Replacing residues in an antibody against an Aquificota conserved domain protein

The target was a conserved domain protein from Aquificota, possibly a single domain of a longer chain. Its site combined strand residues (Y7, K10 to Q12, L14 to F16, N62), a helix (D25, K28 to L30) and loop residues including R8, D17, K18 and H36.

Target sequence: MEIKVKYRGKEQVLRFDKEKVTASDILKALGLSSEHAFVAKNGEIASEDEIISPEDSIKVVNAISGG

The binder was an antibody Fv, with its heavy and light chains each numbered sequentially.

Starting design: VH: EVQLVESGGGLVQPGGSLRLSCAASGFTISDYNIHWVRQAPGKGLEWVAYIYADVSVLSYADSVKGRFTISADTSKNTAYLQMNSLRAEDTAVYYCARQDIRGGEPSGFSYWGQGTLVTVSS VL: DIQMTQSPSSLSASVGDRVTITCRASQSIDYLLAWYQQKPGKAPKLLIYSASSLQSGVPSRFSGSGSGTDFTLTISSLQPEDFATYYCQQVLEVASTFGQGTKVEIK

Folding the sequences together gives this model.
């Protein structure tokens, strides 16, 4: 499954060899942690467990550190 | 302590195959982005491929797509680079490296193996 | 995709000199840049991550600066052990790319 993600103004394609891809998986693939980043799926913040589809508009955003 | 040890390099003829191993210790290999980076004699660093086995994501440089396959065996804590249809320009020292997950951003590669030499020659 | 161009390709300097190496990205990488030192026969060693953050165990004479497309590695007072080749790397894309390297020779 190929997921197109936008991070810091750059689109890239992530290739997953599985059928269920979560928001957490997207963050890990980019080398990020959910403590400091999140996924916006179709303009709304996604939970870590939310399932991502190839049709979704995916943006990754660095979060403000909560300490 | 974190260590990566490459093995499987050697001399091979053009068109041949080789499998490189990257044995990890001090951490669970599937929890990190593992990269292969090569360096031809007297040349710079060239990124080859990566895998994050826990989430089943992988990618390849265009120069190796269709010829190289990256994989991991979590039970052996080892990543692999299967190299097929080898060419003279694939001659290089091959390093495996771990990219740490730092809080809010992707970072560089903190841990590297010692490298393994692949020579593709008649 | 993202091309990393280093300048100069090589330089010669004396112990105690201030050395500056530059790296230019073909498009903005924000501050997602790493610097490495490599000595002959050794694996690369991470010096700087996130453009300006010093890796643990790296001497404070090394510093990094820049964001967007233009980045600089500075060695404030060159030491004999700093003879090496230096590489920049963009880490914005997982399909990462390195600069071609800068060889630093001690006069």
């Amino acid at each position: 499954m190929e997921i197109k993600v936008k991070y810091r103004g750059k689109e890239q394609v992530l290739r997953f060899d599985k059928e269920k891809v979560t928001a957490s998986d997207i963050l890990k693939a980019l080398g990020l942690s959910s403590e400091h980043a999140f996924v916006a799926k179709n303009g709304e913040i996604a939970s870590e467990d939310e399932i991502i589809s190839p049709e979704d508009s995916i943006k990754v955003v660095n979060a403000i550190s909560g300490g | 302590e974190v260590q990566l040890v490459e093995s499987g390099g050697g001399l091979v003829q053009p068109g041949g195959s080789l499998r490189l191993s990257c044995a990890a210790s001090g951490f669970t290999i599937s929890d990190y982005n593992i990269h292969w980076v090569r360096q031809a004699p007297g040349k710079g660093l060239e990124w080859v491929a990566y895998i994050y086995a826990d989430v089943s994501v992988l990618s390849y440089a265009d120069s190796v797509k269709g010829r190289f396959t990256i994989s991991a065996d979590t039970s052996k804590n080892t990543a692999y680079l299967q190299m097929n249809s080898l060419r003279a320009e694939d001659t290089a020292v091959y390093y495996c490296a771990r990219q740490d997950i730092r809080g809010g951003e992707p970072s560089g590669f903190s841990y590297w193996g010692q490298g393994t030499l692949v020579t593709v020659s008649s | 995709d993202i091309q990393m161009t280093q300048s100069p390709s090589s330089l010669s300097a004396s112990v105690g000199d201030r050395v500056t190496i530059t790296c230019r990205a073909s498009q903005s990488i924000d501050y997602l840049l790493a610097w490495y030192q490599q000595k002959p026969g050794k694996a690369p060693k991470l010096l700087i991550y996130s453009a300006s953050s010093l890796q643990s165990g790296v001497p404070s004479r090394f510093s990094g600066s820049g964001s967007g497309t233009d980045f600089t590695l500075t060695i404030s007072s060159l030491q004999p052990e700093d003879f090496a080749t230096y590489y920049c790397q963009q880490v914005l894309e997982v399909a990462s790319t390195f600069g071609q390297g800068t060889k630093v020779e001690i006069k």

All structures were predicted, and every statement about binding rests on computed assessments of their interfaces, not on measurements.

The first candidate, heavy V57A + light Y31H, scored far above the starting design. Heavy V57, in CDR-H2, had rested against target F16 and A29, whereas alanine touched F16. Light Y31, in CDR-L1, had packed and hydrogen-bonded with target R8, but histidine made no consistent contact. These losses did not explain the gain, and neither replacement could be credited alone. Both were carried forward.

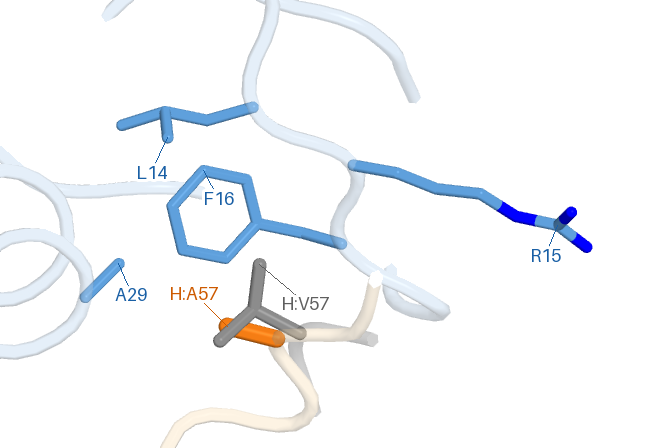
Heavy V57A near target L14, R15, F16 and A29, with the old side chain gray, the new one orange and target residues blue. Dashes in these pictures mark polar contacts in a single prediction; the description keeps to bonds found in a majority of the models.

Heavy S56E + light E93Q ranked lower than the best design so far. Heavy position 56, in CDR-H2, kept its backbone hydrogen bond to target D17 and its contact with K18, but stopped packing against D17. Light position 93, in CDR-L3, still touched target Q12 but lost its packing and salt bridge with K10. A glutamate beside D17 may have been unfavorable, though the two effects could not be separated.

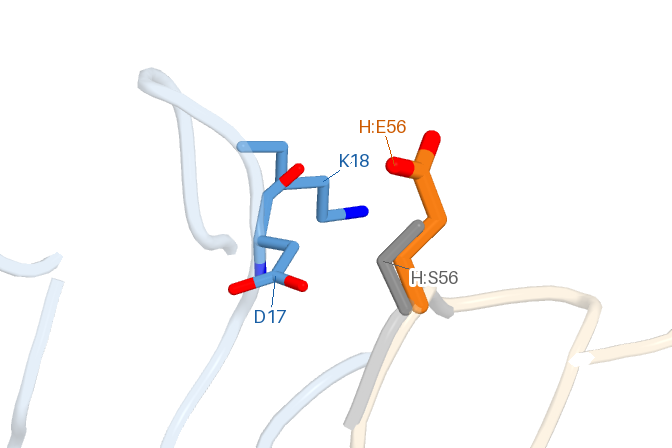
Heavy S56E beside target D17 and K18.

With light E93L, predicted affinity increased. Leucine stayed against target Q12 and gave up the packing and salt bridge with K10, which also lost contact with light I2. That charge pair was therefore dispensable. Perhaps leucine covered Q12 without the cost of stripping water from a carboxylate. This replacement was kept.

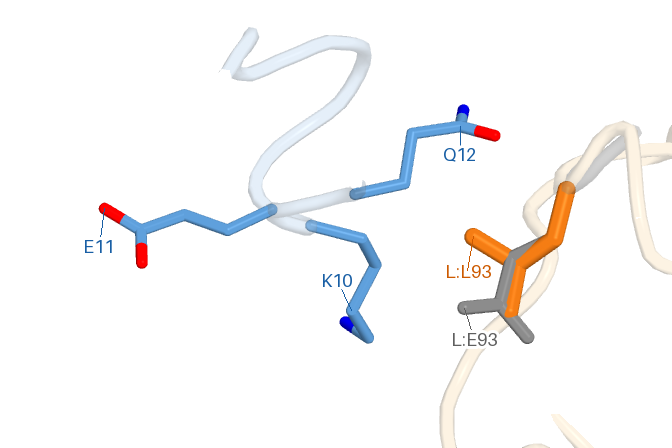
Light E93L with target K10, E11 and Q12.

Heavy S56G was expected to be a weaker binder than the best design so far. The backbone hydrogen bond to target D17 survived, but without a side chain the packing against D17 and K18 disappeared. Both glycine and the earlier glutamate lost the D17 packing, suggesting that serine's small side chain fitted this spot.

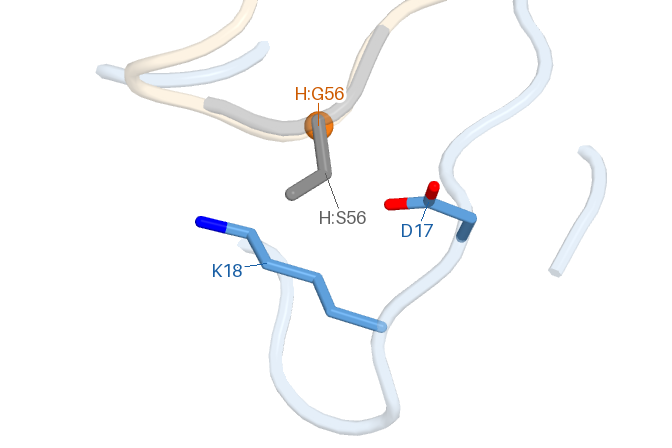
Heavy S56G next to target D17 and K18.

Predicted affinity fell sharply with heavy L58R + light D30T. In CDR-H2, arginine kept the backbone hydrogen bond to target R15, but traded leucine's packing on R15 for packing and a salt bridge with D17. In CDR-L1, threonine still touched target R8, with a hydrogen bond replacing aspartate's salt bridge. Light Q27 and L93 gained interactions with target K10, while heavy V55 lost its backbone hydrogen bond to K18. Adding positive charge near one target arginine and removing negative charge near another could each have hurt.

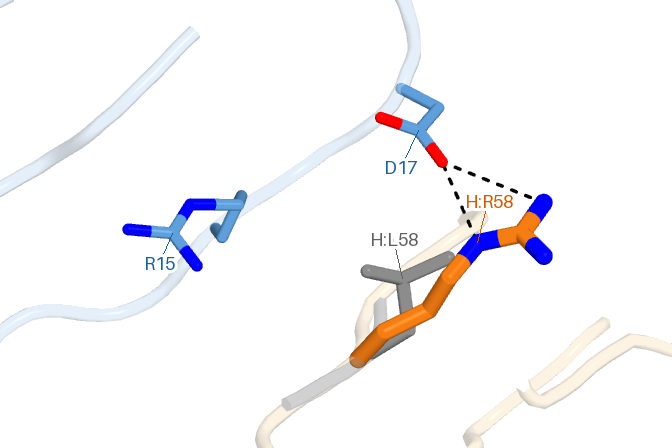
Heavy L58R with target R15 and D17.

Light L92F, in CDR-L3, ranked far lower than the best design so far. Leucine had nestled among target Y7, R8 and K10 while its backbone hydrogen-bonded to Q12. Phenylalanine retained only the R8 and K10 contacts, and light L32 came away from R8. The rigid ring was probably too bulky to let the backbone stay paired with Q12.

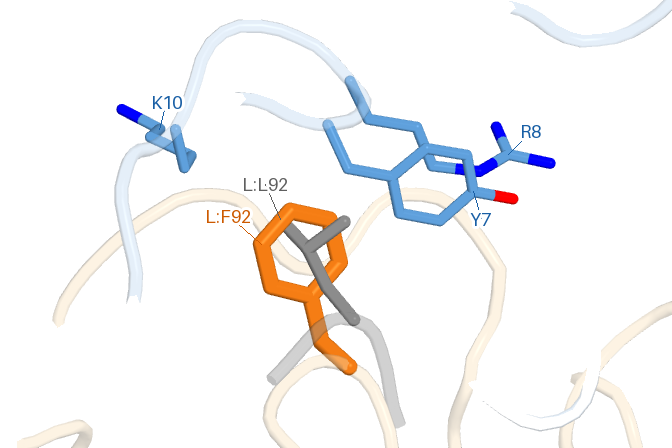
Light L92F among target Y7, R8 and K10.

For heavy G104L, in CDR-H3, predicted affinity decreased. Leucine preserved the backbone hydrogen bond to target N62 and added a contact with H36, but heavy V55 lost its bond to target K18. Glycine allows backbone shapes that other residues resist, so leucine may have strained the loop or nudged the antibody's position.

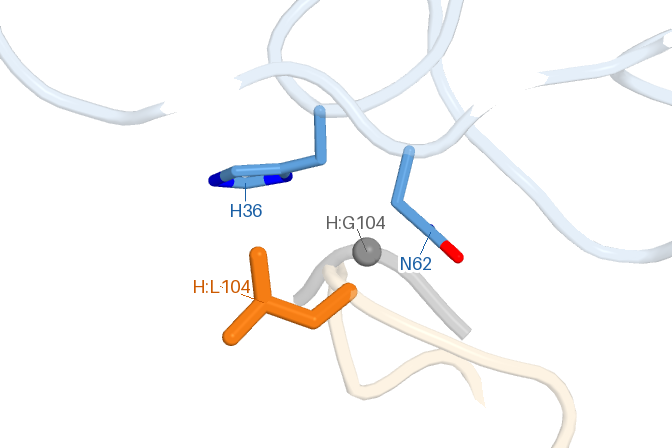
Heavy G104L near target H36 and N62.

The neighboring replacement, heavy G103N, scored about level with the best design so far and was not kept. Glycine had only grazed target S33 and H36, and asparagine merely brushed H36. This peripheral position apparently had room for a small polar side chain.

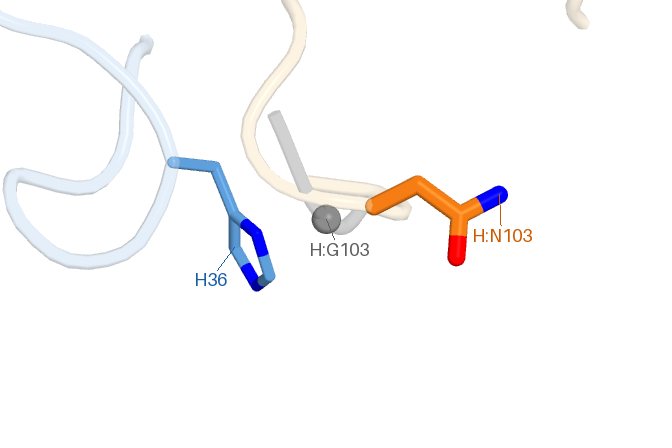
Heavy G103N near target H36.

Light Q27E, in CDR-L1, left predicted affinity essentially unchanged. Glutamine's packing against target K10 gave way to a salt bridge, and light I2 regained contact with that lysine. As at light position 93, pairing an acid with K10 brought no evident advantage, so glutamine stayed.

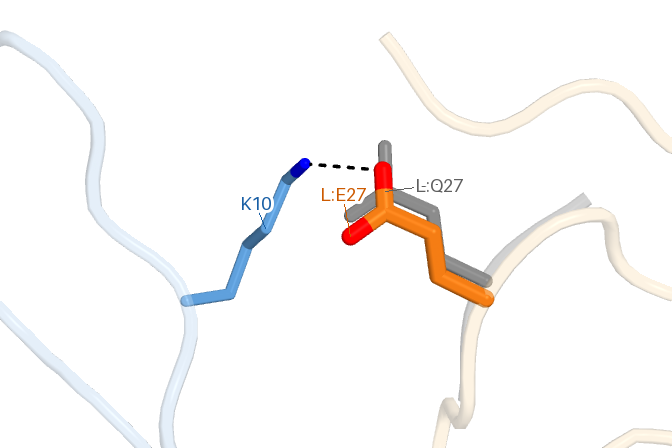
Light Q27E beside target K10.

Heavy V55R, in CDR-H2, scored below the best design so far. Valine had packed against target F16, D25 and K28, with a backbone hydrogen bond to K18. Arginine still touched D25 and K28, adding a salt bridge to D25 and a hydrogen bond to S24. However, it lost F16 and K18, and the salt bridge between heavy D54 and target K28 broke. The new polar interactions seemingly could not make up for the compact hydrophobic fit and the existing bonds.

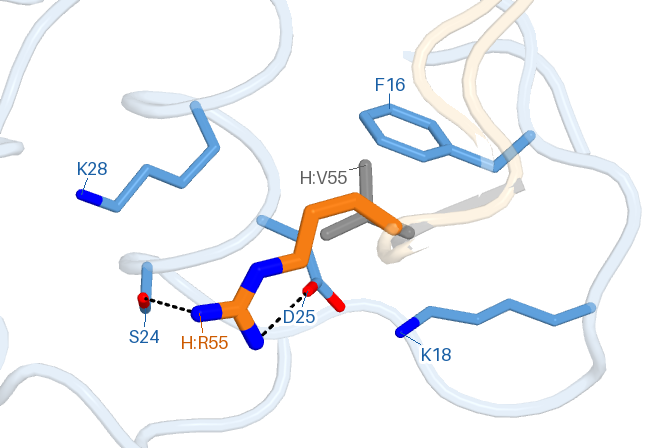
Heavy V55R with target F16, K18, S24, D25 and K28.

Heavy Y52L, also in CDR-H2, was expected to be a stronger binder and became the best design so far. Like tyrosine, leucine lay against target K28. Meanwhile, target A29 lost its backbone hydrogen bond from heavy Y50 and a contact with heavy A57. Leucine may have suited the lysine's hydrocarbon stem better, but the contacts alone did not account for the improvement.

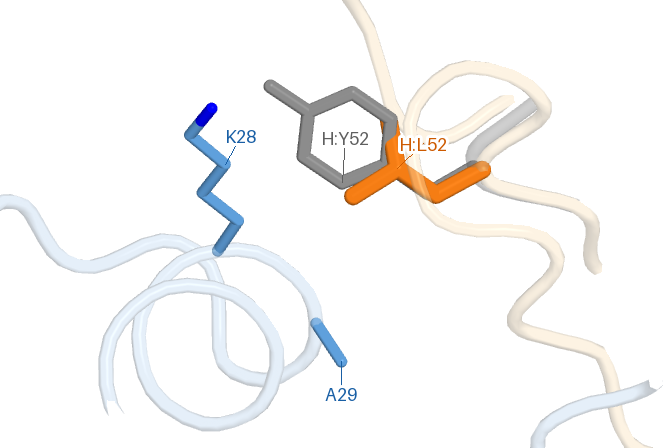
Heavy Y52L near target K28 and A29.

Heavy I29V, in CDR-H1, ranked about the same as the best design so far. Neither residue made lasting contact with the target, so removing a methyl group probably went unnoticed at the interface. Isoleucine was retained.

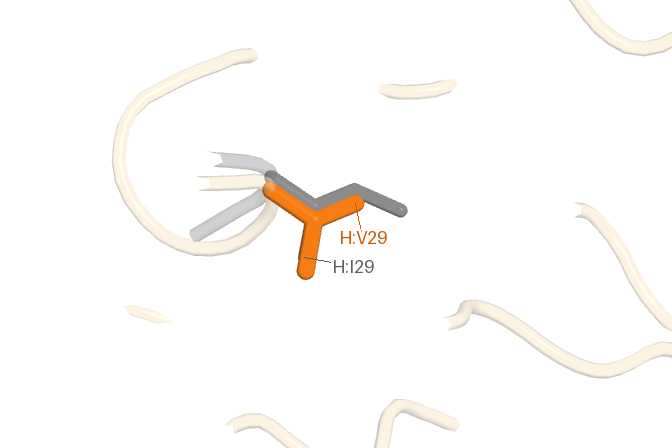
Heavy I29V, with no target residue close enough to be drawn.

Light I29V, in CDR-L1, made no appreciable difference to predicted affinity and was set aside. Although adjacent to light D30, which engaged target R8, this position had no regular target contact with either side chain.

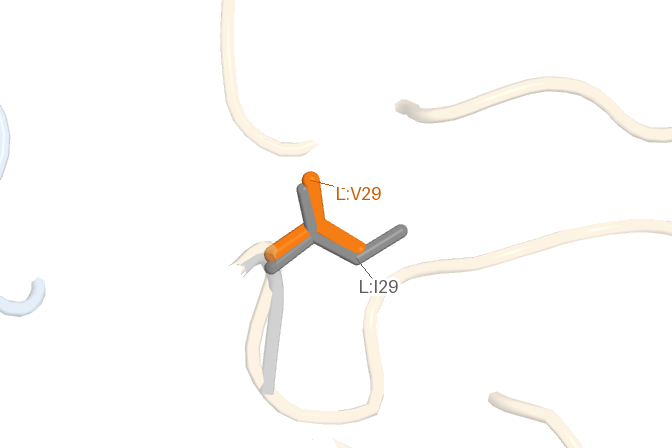
Light I29V, too far from the target for any of its residues to be drawn.

With light V91L, in CDR-L3, the candidate scored on a par with the best design so far. Valine made no stable contact with the target, and the longer leucine found none either, so it was not adopted.

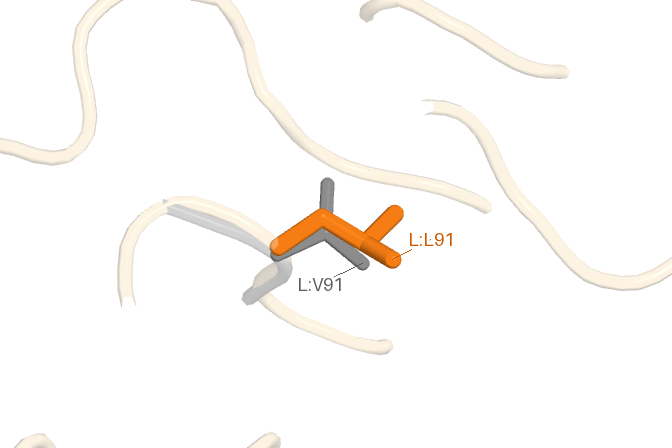
Light V91L, with no target residue near enough to show.

Light L92I held roughly the same rank as the best design so far and was not carried forward. Isoleucine lost target Y7 but kept R8, K10 and the backbone hydrogen bond to Q12, while light S28 gained a backbone hydrogen bond to K10. Since phenylalanine had also lost Y7, its large drop more plausibly reflected its bulk and the broken Q12 bond.

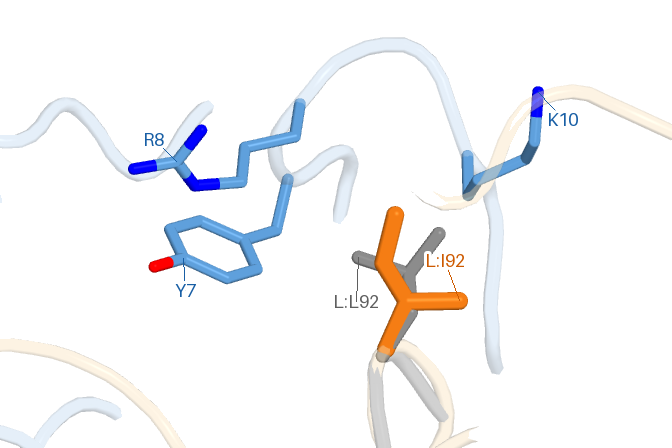
Light L92I among target Y7, R8 and K10.

The best design overall carried heavy Y52L + heavy V57A + light Y31H + light E93L. It ranked far higher than the starting design, and its interface was predicted with confidence.

Final design: VH: EVQLVESGGGLVQPGGSLRLSCAASGFTISDYNIHWVRQAPGKGLEWVAYILADVSALSYADSVKGRFTISADTSKNTAYLQMNSLRAEDTAVYYCARQDIRGGEPSGFSYWGQGTLVTVSS VL: DIQMTQSPSSLSASVGDRVTITCRASQSIDHLLAWYQQKPGKAPKLLIYSASSLQSGVPSRFSGSGSGTDFTLTISSLQPEDFATYYCQQVLLVASTFGQGTKVEIK

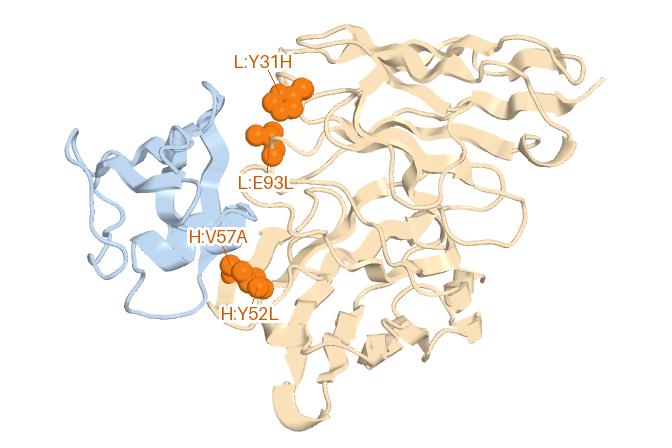
The final complex, with the target pale blue, the binder pale orange and side chains that differ from the start as orange spheres.

The predictions favored a binder that gripped the target's backbone from both chains, with heavy S56 and L58 bonded to target D17 and R15, and light L92 and V94 to target Q12. Around these bonds they favored compact side chains: serine at heavy 56, valine at heavy 55 against target F16, leucine at heavy 52 against K28, leucine or isoleucine at light 92, and leucine at light 93 against Q12. Glycine was preferred to leucine at heavy 104, by target N62. Alanine at heavy 57 and histidine at light 31 were supported only as a pair.

The final model also held salt bridges from heavy D54 to target K28, and from light D30 and heavy E105 to target R8, though none was tested alone. Acids aimed at target K10 offered no predicted benefit, nor did conservative replacements away from the interface. The predictions argued against phenylalanine at light 92, arginine at heavy 55, glycine at heavy 56, and the pairs heavy L58R + light D30T and heavy S56E + light E93Q. An added contact was not enough when it came at the expense of existing packing or backbone hydrogen bonds.